User: The target is a GNAT family N-acetyltransferase from Cohnella.

Target sequence: MIRWRQPRDDNGIVRLVKTQLVPLSPWQHPRDSRLHTQITQRIRKGATLVVAQSRRSEPIGFLHMEFRYKTLFIDLLAVDSRYQNMHWGTELMARAEQYGRKKGCMMSHVFVDDNNDRALRFYHRLGYRTVRVIPDLKVIELAKPLFDA

Starting minibinder sequence: MTKEEFIKEAERVAKEIKEKNYNEDEALEALAKLARKAIESGNPKEFAKFLLKHEKELAKIDDPIIYYFEQKFDPYL

Here is the predicted structure of the unmutated complex.
Amino acid sequence: MIRWRQPRDDNGIVRLVKTQLVPLSPWQHPRDSRLHTQITQRIRKGATLVVAQSRRSEPIGFLHMEFRYKTLFIDLLAVDSRYQNMHWGTELMARAEQYGRKKGCMMSHVFVDDNNDRALRFYHRLGYRTVRVIPDLKVIELAKPLFDA
Amino acid sequence: MTKEEFIKEAERVAKEIKEKNYNEDEALEALAKLARKAIESGNPKEFAKFLLKHEKELAKIDDPIIYYFEQKFDPYL
Repeated sequence: MIRWRQPRDDNGIVRLVKTQLVPLSPWQHPRDSRLHTQITQRIRKGATLVVAQSRRSEPIGFLHMEFRYKTLFIDLLAVDSRYQNMHWGTELMARAEQYGRKKGCMMSHVFVDDNNDRALRFYHRLGYRTVRVIPDLKVIELAKPLFDA
Repeated sequence: MTKEEFIKEAERVAKEIKEKNYNEDEALEALAKLARKAIESGNPKEFAKFLLKHEKELAKIDDPIIYYFEQKFDPYL
């Protein structure tokens, strides 16, 4: 089920970052000793949704979002590879967008590594469009209007 | 590029931004090139320090990419 993050989820979130996101990143090294603290400090800002199979089970997915300039930023999104065909990414995004609308956001933005075709296709299916390509960073900025639910 | 060479180049870019010698697109391009140089030269911490040192000036740009830089490089501090 999708619920708000609790402190007990943080180790599971770090695990998901290390297993699902860091291997795809040109910027991060899996053995960075500071990574746990960096992630936990990062997710204390904004809002974090988790997917768990039960109320007390470890997260199998999460979405961290932040709010700036009447804009929802999808900061981190990961789902355990064993559960990726179960629409959890779509459900997490739908809940995040709904919450962003409630907070008065007009747009949703996400930055995706340009080598991550799966994520690019995922966001495109959800109505995100490319608004900027930043070759020096090897990243693509996608955005979606948050008008109607 | 050494750490010292990176710092010197970053401060040159900050000066150009502060003195309004760059329009907004030129400022964003210069910052993206600095970020690339930081990664390629093994100086991501120095770029993170640069972003923190100049945060008030950079905030005036008011562009989503400033948020992206902060999120990407703050972990190196």

Expert: All structures and binding effects discussed here are computed predictions, not measurements.

User: The first round changes the binder by Lys33His. Would you keep it or drop it?

Expert: Either would do; predicted binding doesn't shift. In the binder's second helix, lysine and histidine alike only graze target Asp136, so there seems little to gain or lose. The starting sequence remains the best design so far.

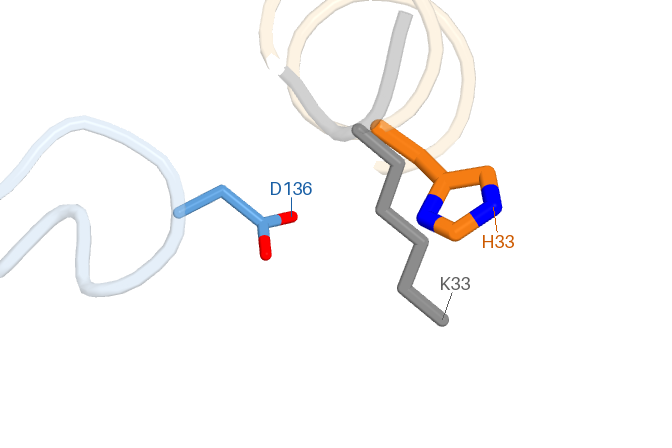
Lys33His is shown with target Asp136, with the old side chain in gray, the new one in orange and the target in blue. The close-ups each come from a single predicted structure, whose polar contacts are dashed; the text counts only contacts that most of the models share.

User: Does Arg36Lys make binding stronger or weaker?

Expert: Neither; it is predicted to be about equal. Arg36, also in the second helix, rests against target Asp136 and forms a salt bridge with it. Lysine keeps the packing but loses the bridge, which suggests that this pairing is dispensable. Arg36 stays.

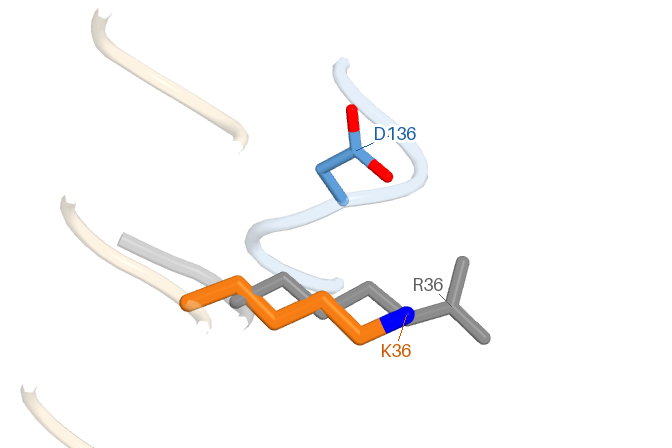
Arg36Lys is shown with target Asp136.

User: Is Ile65Val deleterious to binding?

Expert: No, it is modelled as neutral. Ile65, in the binder's fourth helix, lies against target Ile134. Valine is one carbon smaller but still branched and hydrophobic, and it meets both Ile134 and Phe111 of the target. Either seems to suit this nonpolar patch, and Ile65 stays.

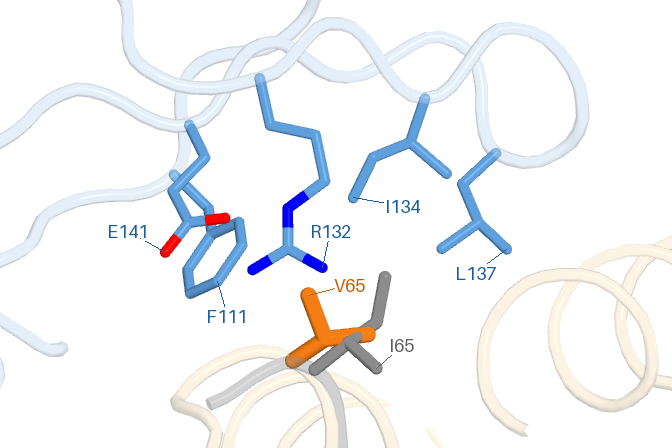
Ile65Val is shown with target Phe111, Arg132, Ile134, Leu137 and Glu141.

User: What is the expected outcome of Lys72Asp, relative to the best design so far?

Expert: Binding is likely impaired, so Lys72 stays. This fourth-helix lysine lies against target Trp27, while the aspartate variant cannot be placed reliably on the target. A long, positive side chain plausibly suits an aromatic ring better than a short, negative one.

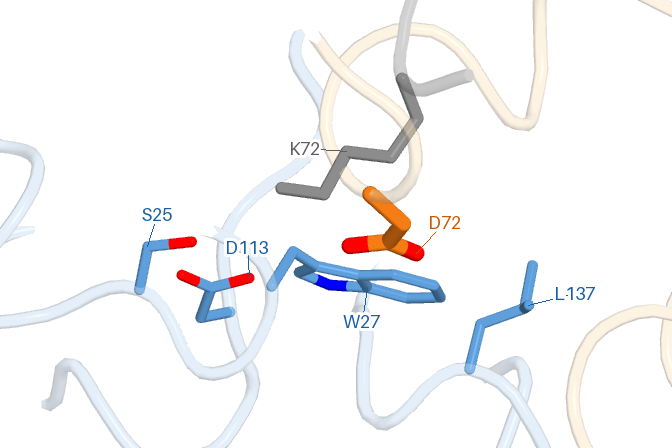
Lys72Asp is laid onto the earlier design's pose, with target Ser25, Trp27, Asp113 and Leu137.

User: Is Leu77Asp worth making?

Expert: Not for binding; no difference is expected. Leu77, at the binder's tail, only brushes target Arg34, and aspartate finds no lasting partner. Binder Phe73 loses its contact with target Trp27, and binder Pro75 its backbone hydrogen bond to target Gln38, at no apparent net cost. Leu77 stays.

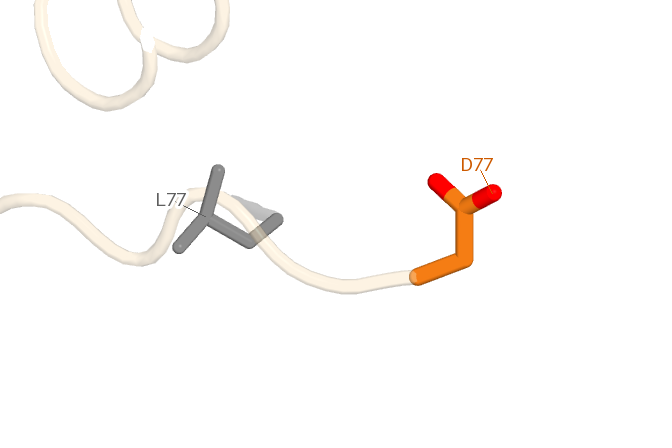
Leu77Asp is shown with the old binder laid onto the new pose and no target residue close enough to draw.

User: In your view, is Tyr67Lys a gain or a loss?

Expert: Seemingly neither; the prediction is a wash. Tyr67, in the fourth helix, sits against target Glu66 and Phe73 and hydrogen-bonds to target Asp75. Lysine keeps that packing and trades the hydrogen bond for a salt bridge with Glu66. Binder Ala59 and Ile61 also gain backbone hydrogen bonds to target Arg68. The exchanges appear to balance, and Tyr67 stays.

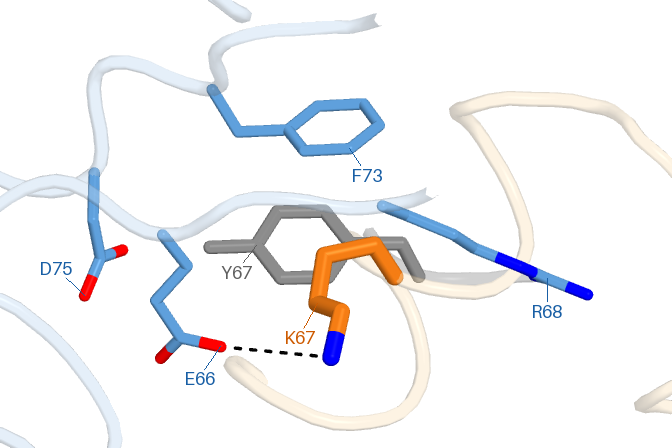
Tyr67Lys is shown with target Glu66, Arg68, Phe73 and Asp75.

User: Would you keep Arg36His or drop it?

Expert: Either way, computed binding is about the same. Histidine, like lysine, stays against target Asp136 without arginine's salt bridge, and neighboring binder Ala35 now meets target Leu137. Again the bridge looks optional. The change is not carried forward.

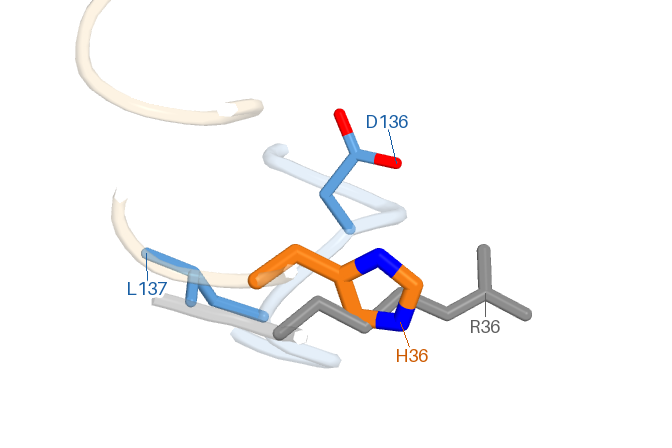
Arg36His is shown with target Asp136 and Leu137.

User: Which word fits binding with Leu77Arg, stronger or weaker?

Expert: Neither; the prediction is about level. The binder's tail swaps a glancing contact with target Arg34 for one with target Gln41. With both a negative and a positive replacement tolerated, this position probably contributes little. Leu77 stays.

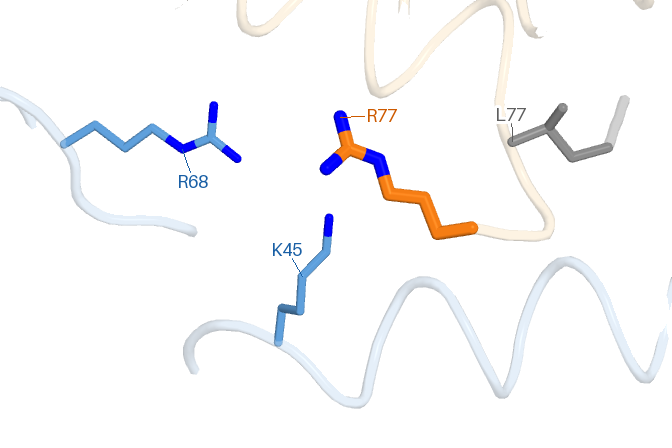
Leu77Arg is shown with target Lys45 and Arg68, with the old binder laid onto the new pose.

User: Does Phe73Tyr in the binder harm binding?

Expert: Yes, it is predicted to, so phenylalanine stays. Binder Phe73, in the fourth helix, leans on target Trp27, whereas the tyrosine variant has no dependable bound arrangement. Tyrosine adds only a hydroxyl, so the site may lack room for it or disfavor a polar group.

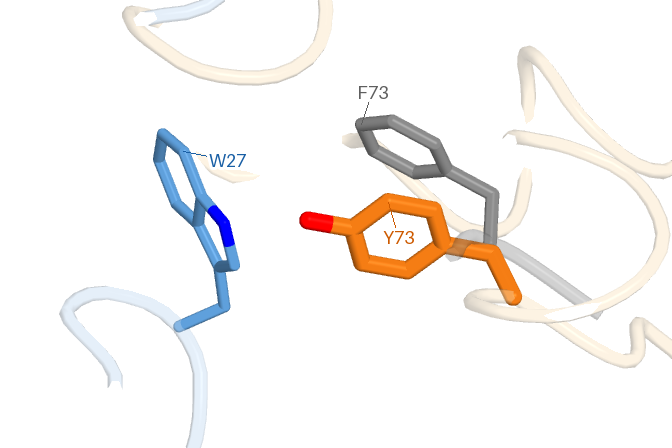
Binder Phe73Tyr is shown with target Trp27.

User: Report the expected outcome of Tyr76Ile against the best design so far.

Expert: Likely comparable. Tyr76, at the end of the fourth helix, hydrogen-bonds to the backbone of target Trp27. Isoleucine has no hydroxyl and settles against target Gln38 instead. Binder Gln71 gains a backbone hydrogen bond to target Arg42, while binder Pro75 loses its own to Gln38 and binder Phe73 comes off Trp27. Gains may offset losses, and Tyr76 stays.

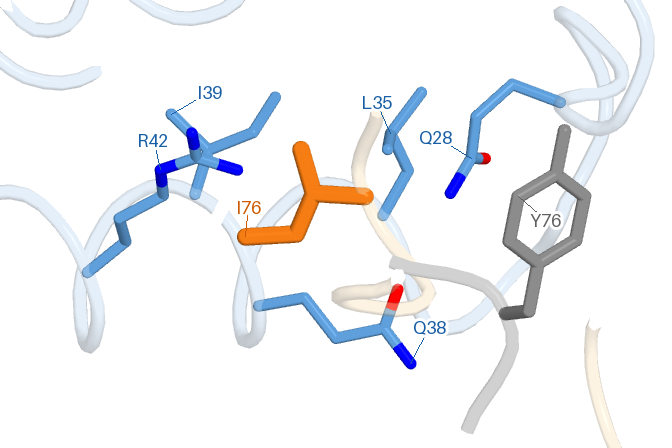
Tyr76Ile is shown with target Gln28, Leu35, Gln38, Ile39 and Arg42, with the old binder laid onto the new pose.

User: This round is Glu70Ile. Worth it?

Expert: Not for binding, which is expected to hold steady. Glu70, in the fourth helix, forms a salt bridge with target Arg68, while isoleucine makes no consistent contact. Binder Lys45 also comes near target Arg34, another positive charge. Both effects look unfavorable, so the contacts don't explain the tolerance. Glu70 stays.

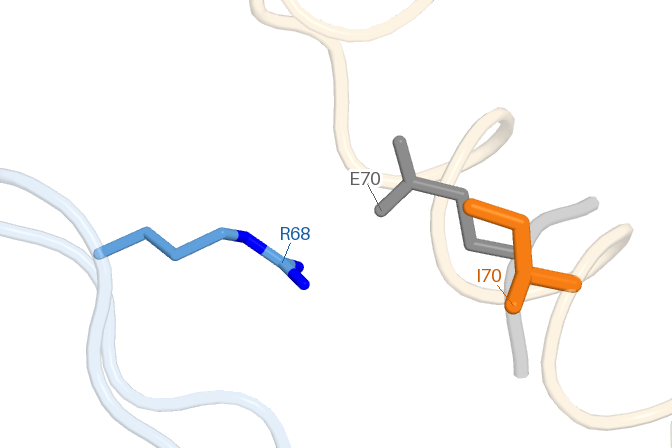
Glu70Ile is shown with target Arg68.

User: Would you call Gln71Asp a gain or a loss?

Expert: A predicted loss. Gln71, in the fourth helix, hydrogen-bonds to target Arg42, and with aspartate no convincing complex emerges. A negative charge might seem a good match for arginine, but aspartate is shorter and cannot donate hydrogen bonds as glutamine does. Either difference could matter. Gln71 stays.

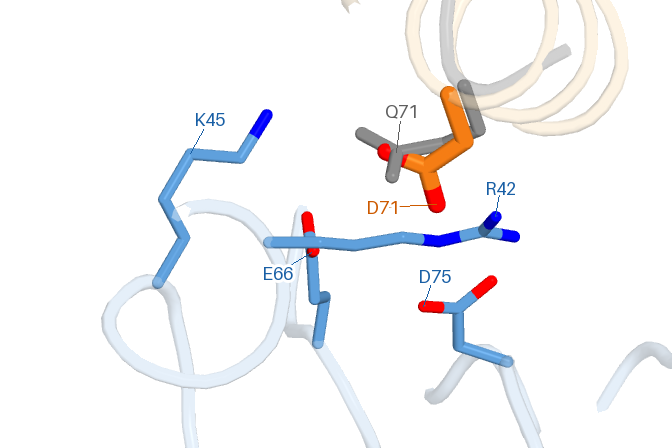
Gln71Asp is shown with target Arg42, Lys45, Glu66 and Asp75.

User: Keep or drop Phe73Glu in the binder?

Expert: Drop it; modelled binding suffers. A carboxylate replaces the ring that meets target Trp27, and the binder's placement becomes uncertain. Together with the tyrosine result, this suggests that the position prefers a wholly nonpolar side chain.

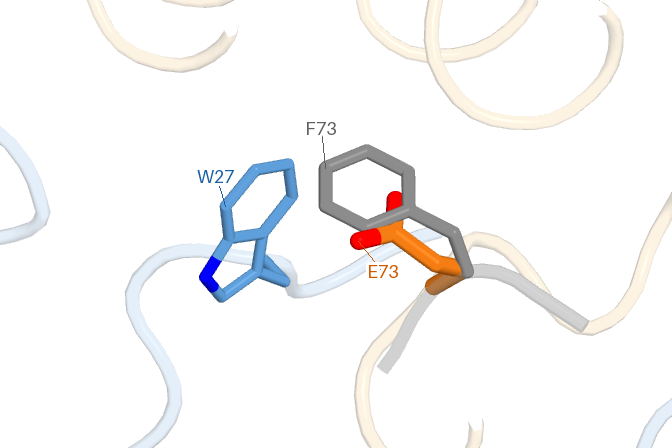
Binder Phe73Glu is shown with target Trp27.

User: Is binding stronger or weaker with Tyr67Trp?

Expert: Much stronger, by prediction, and this becomes the best design so far. Tyrosine lies against target Glu66 and Phe73 and hydrogen-bonds to target Asp75. Tryptophan hydrogen-bonds to Glu66 instead and spreads across target Arg68, Phe73, Asp75 and Phe111. Binder Gln71 also gains a hydrogen bond to Asp75, and binder Asp74 a salt bridge with target Lys45. The broad indole probably covers this mixed aromatic and charged surface more fully than tyrosine or lysine, while still offering a hydrogen-bond donor.

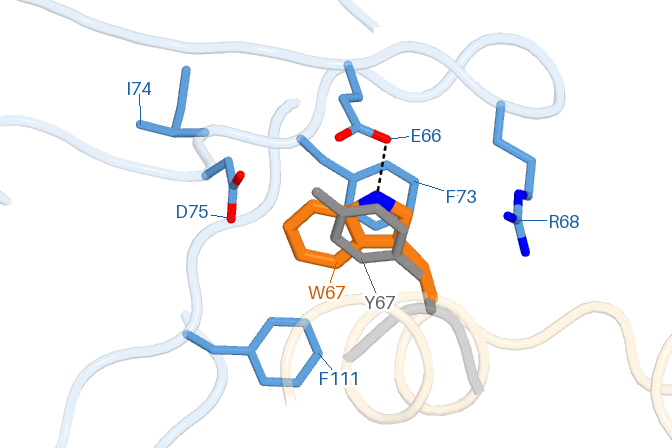
Tyr67Trp is shown with target Glu66, Arg68, Phe73, Ile74, Asp75 and Phe111.

User: With Trp67 in place, is Lys33His deleterious?

Expert: No, it is again predicted to be neutral. Both side chains merely skim target Asp136. The salt bridge between binder Asp74 and target Lys45 disappears without an evident penalty. Lys33 stays.

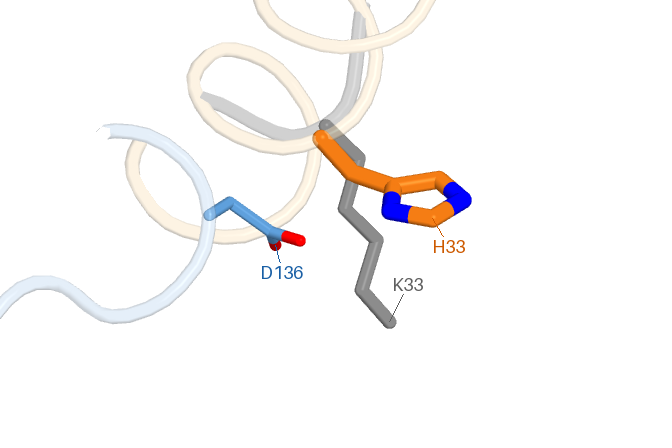
Lys33His is shown with target Asp136.

User: How is Arg36Met expected to compare with the best design so far?

Expert: Binding is likely impaired, so Arg36 stays. Here arginine lies against target Asp136 and hydrogen-bonds to its backbone, though it is close to the positive target Lys138. Methionine touches target Asp136, Leu137 and Lys138 but loses the hydrogen bond.

Elsewhere, binder Lys33 gains contact with Asp136, but like charges approach: binder Glu29 near Asp136, and binder Lys45 near target Arg34. Binder Pro64, Gln71 and Asp74 lose their links to target His109, Asp75 and Lys45, respectively. Since lysine and histidine are tolerated in the starting design, polarity at position 36 may matter more than extra packing.

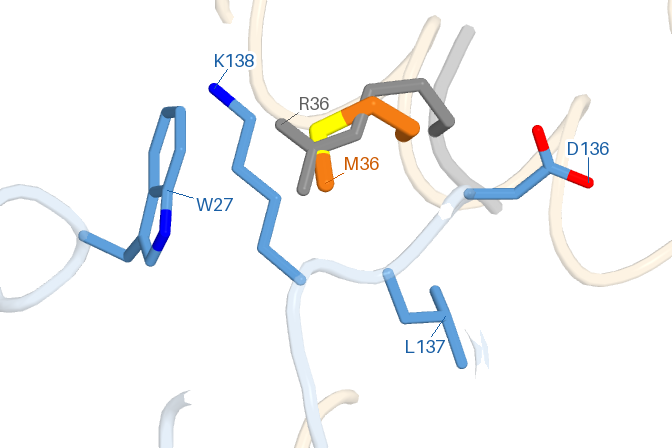
Arg36Met is shown with target Trp27, Asp136, Leu137 and Lys138.

User: What about Asp63Gly? Is it worth it?

Expert: Probably, yes. A gain in binding is predicted, and Gly63 joins Trp67 in the best design so far. Asp63, at the start of the fourth helix, forms a salt bridge with target Arg132, whereas glycine only grazes target Tyr69. Binder Asp62 takes over the bridge, and binder Leu28 comes against target Arg132 and Ile134. In exchange, binder Pro64 and Ile65 lose packing with target Phe111 and Ile134, respectively, and binder Gln71 loses a hydrogen bond to target Glu66. The benefit seems indirect: removing the side chain may let nearby residues settle more favorably.

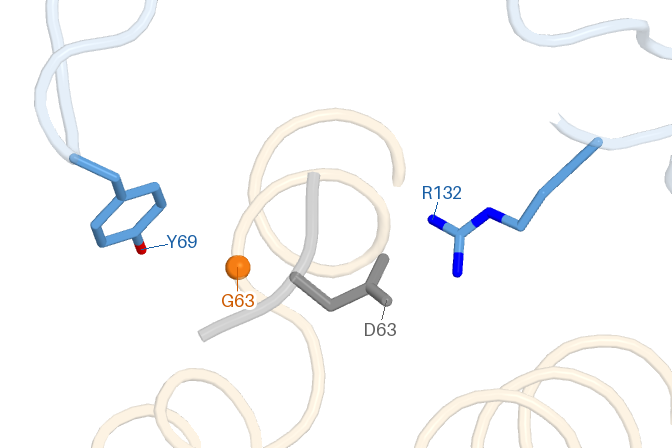
Asp63Gly is shown with target Tyr69 and Arg132.

User: Do you see Phe69Leu as a gain or a loss?

Expert: A large predicted gain, making this the best design so far. Both side chains reach from the fourth helix to target Leu137. The only other difference is that binder Trp67 stops packing against target Glu66, though their hydrogen bond remains. Leucine may fit more comfortably than a rigid ring, but the contacts don't account for so large an effect.

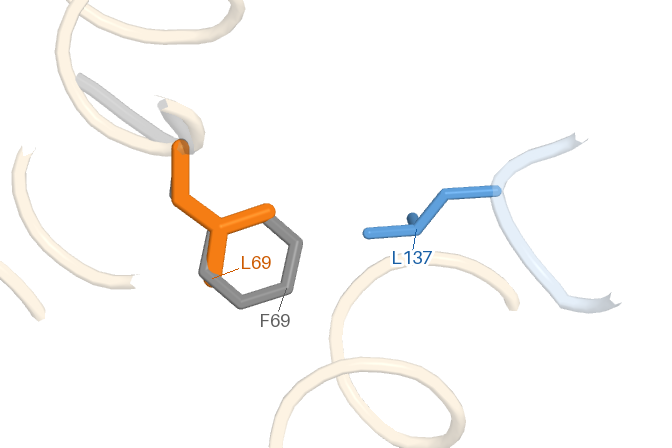
Phe69Leu is shown with target Leu137.

User: Would you keep Asp74Leu or drop it?

Expert: Either way; expected binding hardly moves. Asp74, in the fourth helix, pairs with target Lys45, while leucine has no stable partner. The salt bridge seems to add little, perhaps because water competes for both charges. Asp74 stays.

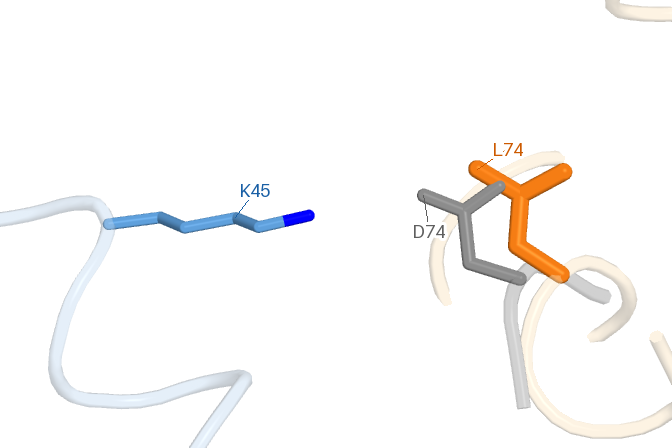
Asp74Leu is shown with target Lys45.

User: Which design is best overall?

Expert: The one carrying Asp63Gly, Tyr67Trp and Phe69Leu. It is predicted to bind far better than the start, and its interface is modelled with confidence.

Its sequence is: MTKEEFIKEAERVAKEIKEKNYNEDEALEALAKLARKAIESGNPKEFAKFLLKHEKELAKIDGPIIWYLEQKFDPYL

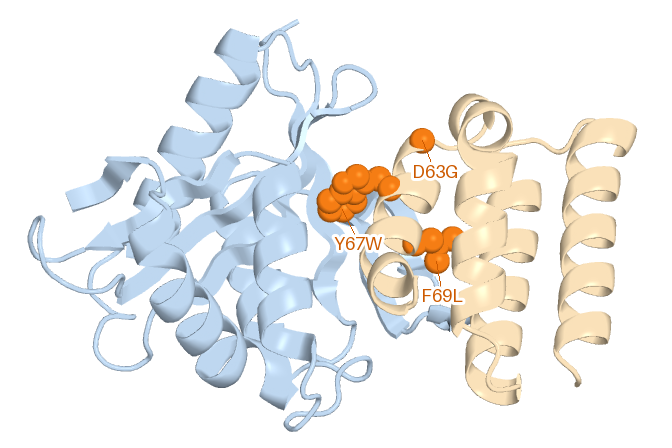
The whole final complex shows the target in pale blue, the binder in pale orange and the side chains that differ from the start as orange spheres.

User: What does this target want from a binder?

Expert: The predictions favor an interface carried mainly by the binder's fourth helix. At position 67 they prefer tryptophan, whose large ring meets target Phe73 and Phe111 while hydrogen-bonding to target Glu66. They prefer leucine to phenylalanine at 69, against target Leu137, and glycine to aspartate at 63, with binder Asp62 and Glu24 pairing with target Arg132.

They also favor keeping the long, positive Lys72 and the nonpolar Phe73 of the binder against target Trp27, glutamine at 71, and a polar side chain such as arginine at 36, beside target Asp136. Binder Leu28, Ala32, Ile39, Pro64 and Tyr68 add packing, though no round tests them.

Positions 33, 65, 70, 74, 76 and 77 tolerate the replacements tried, and single salt bridges often appear expendable. What the predictions disfavor is aspartate at 71 or 72, a hydroxyl or negative charge at 73, and methionine at 36.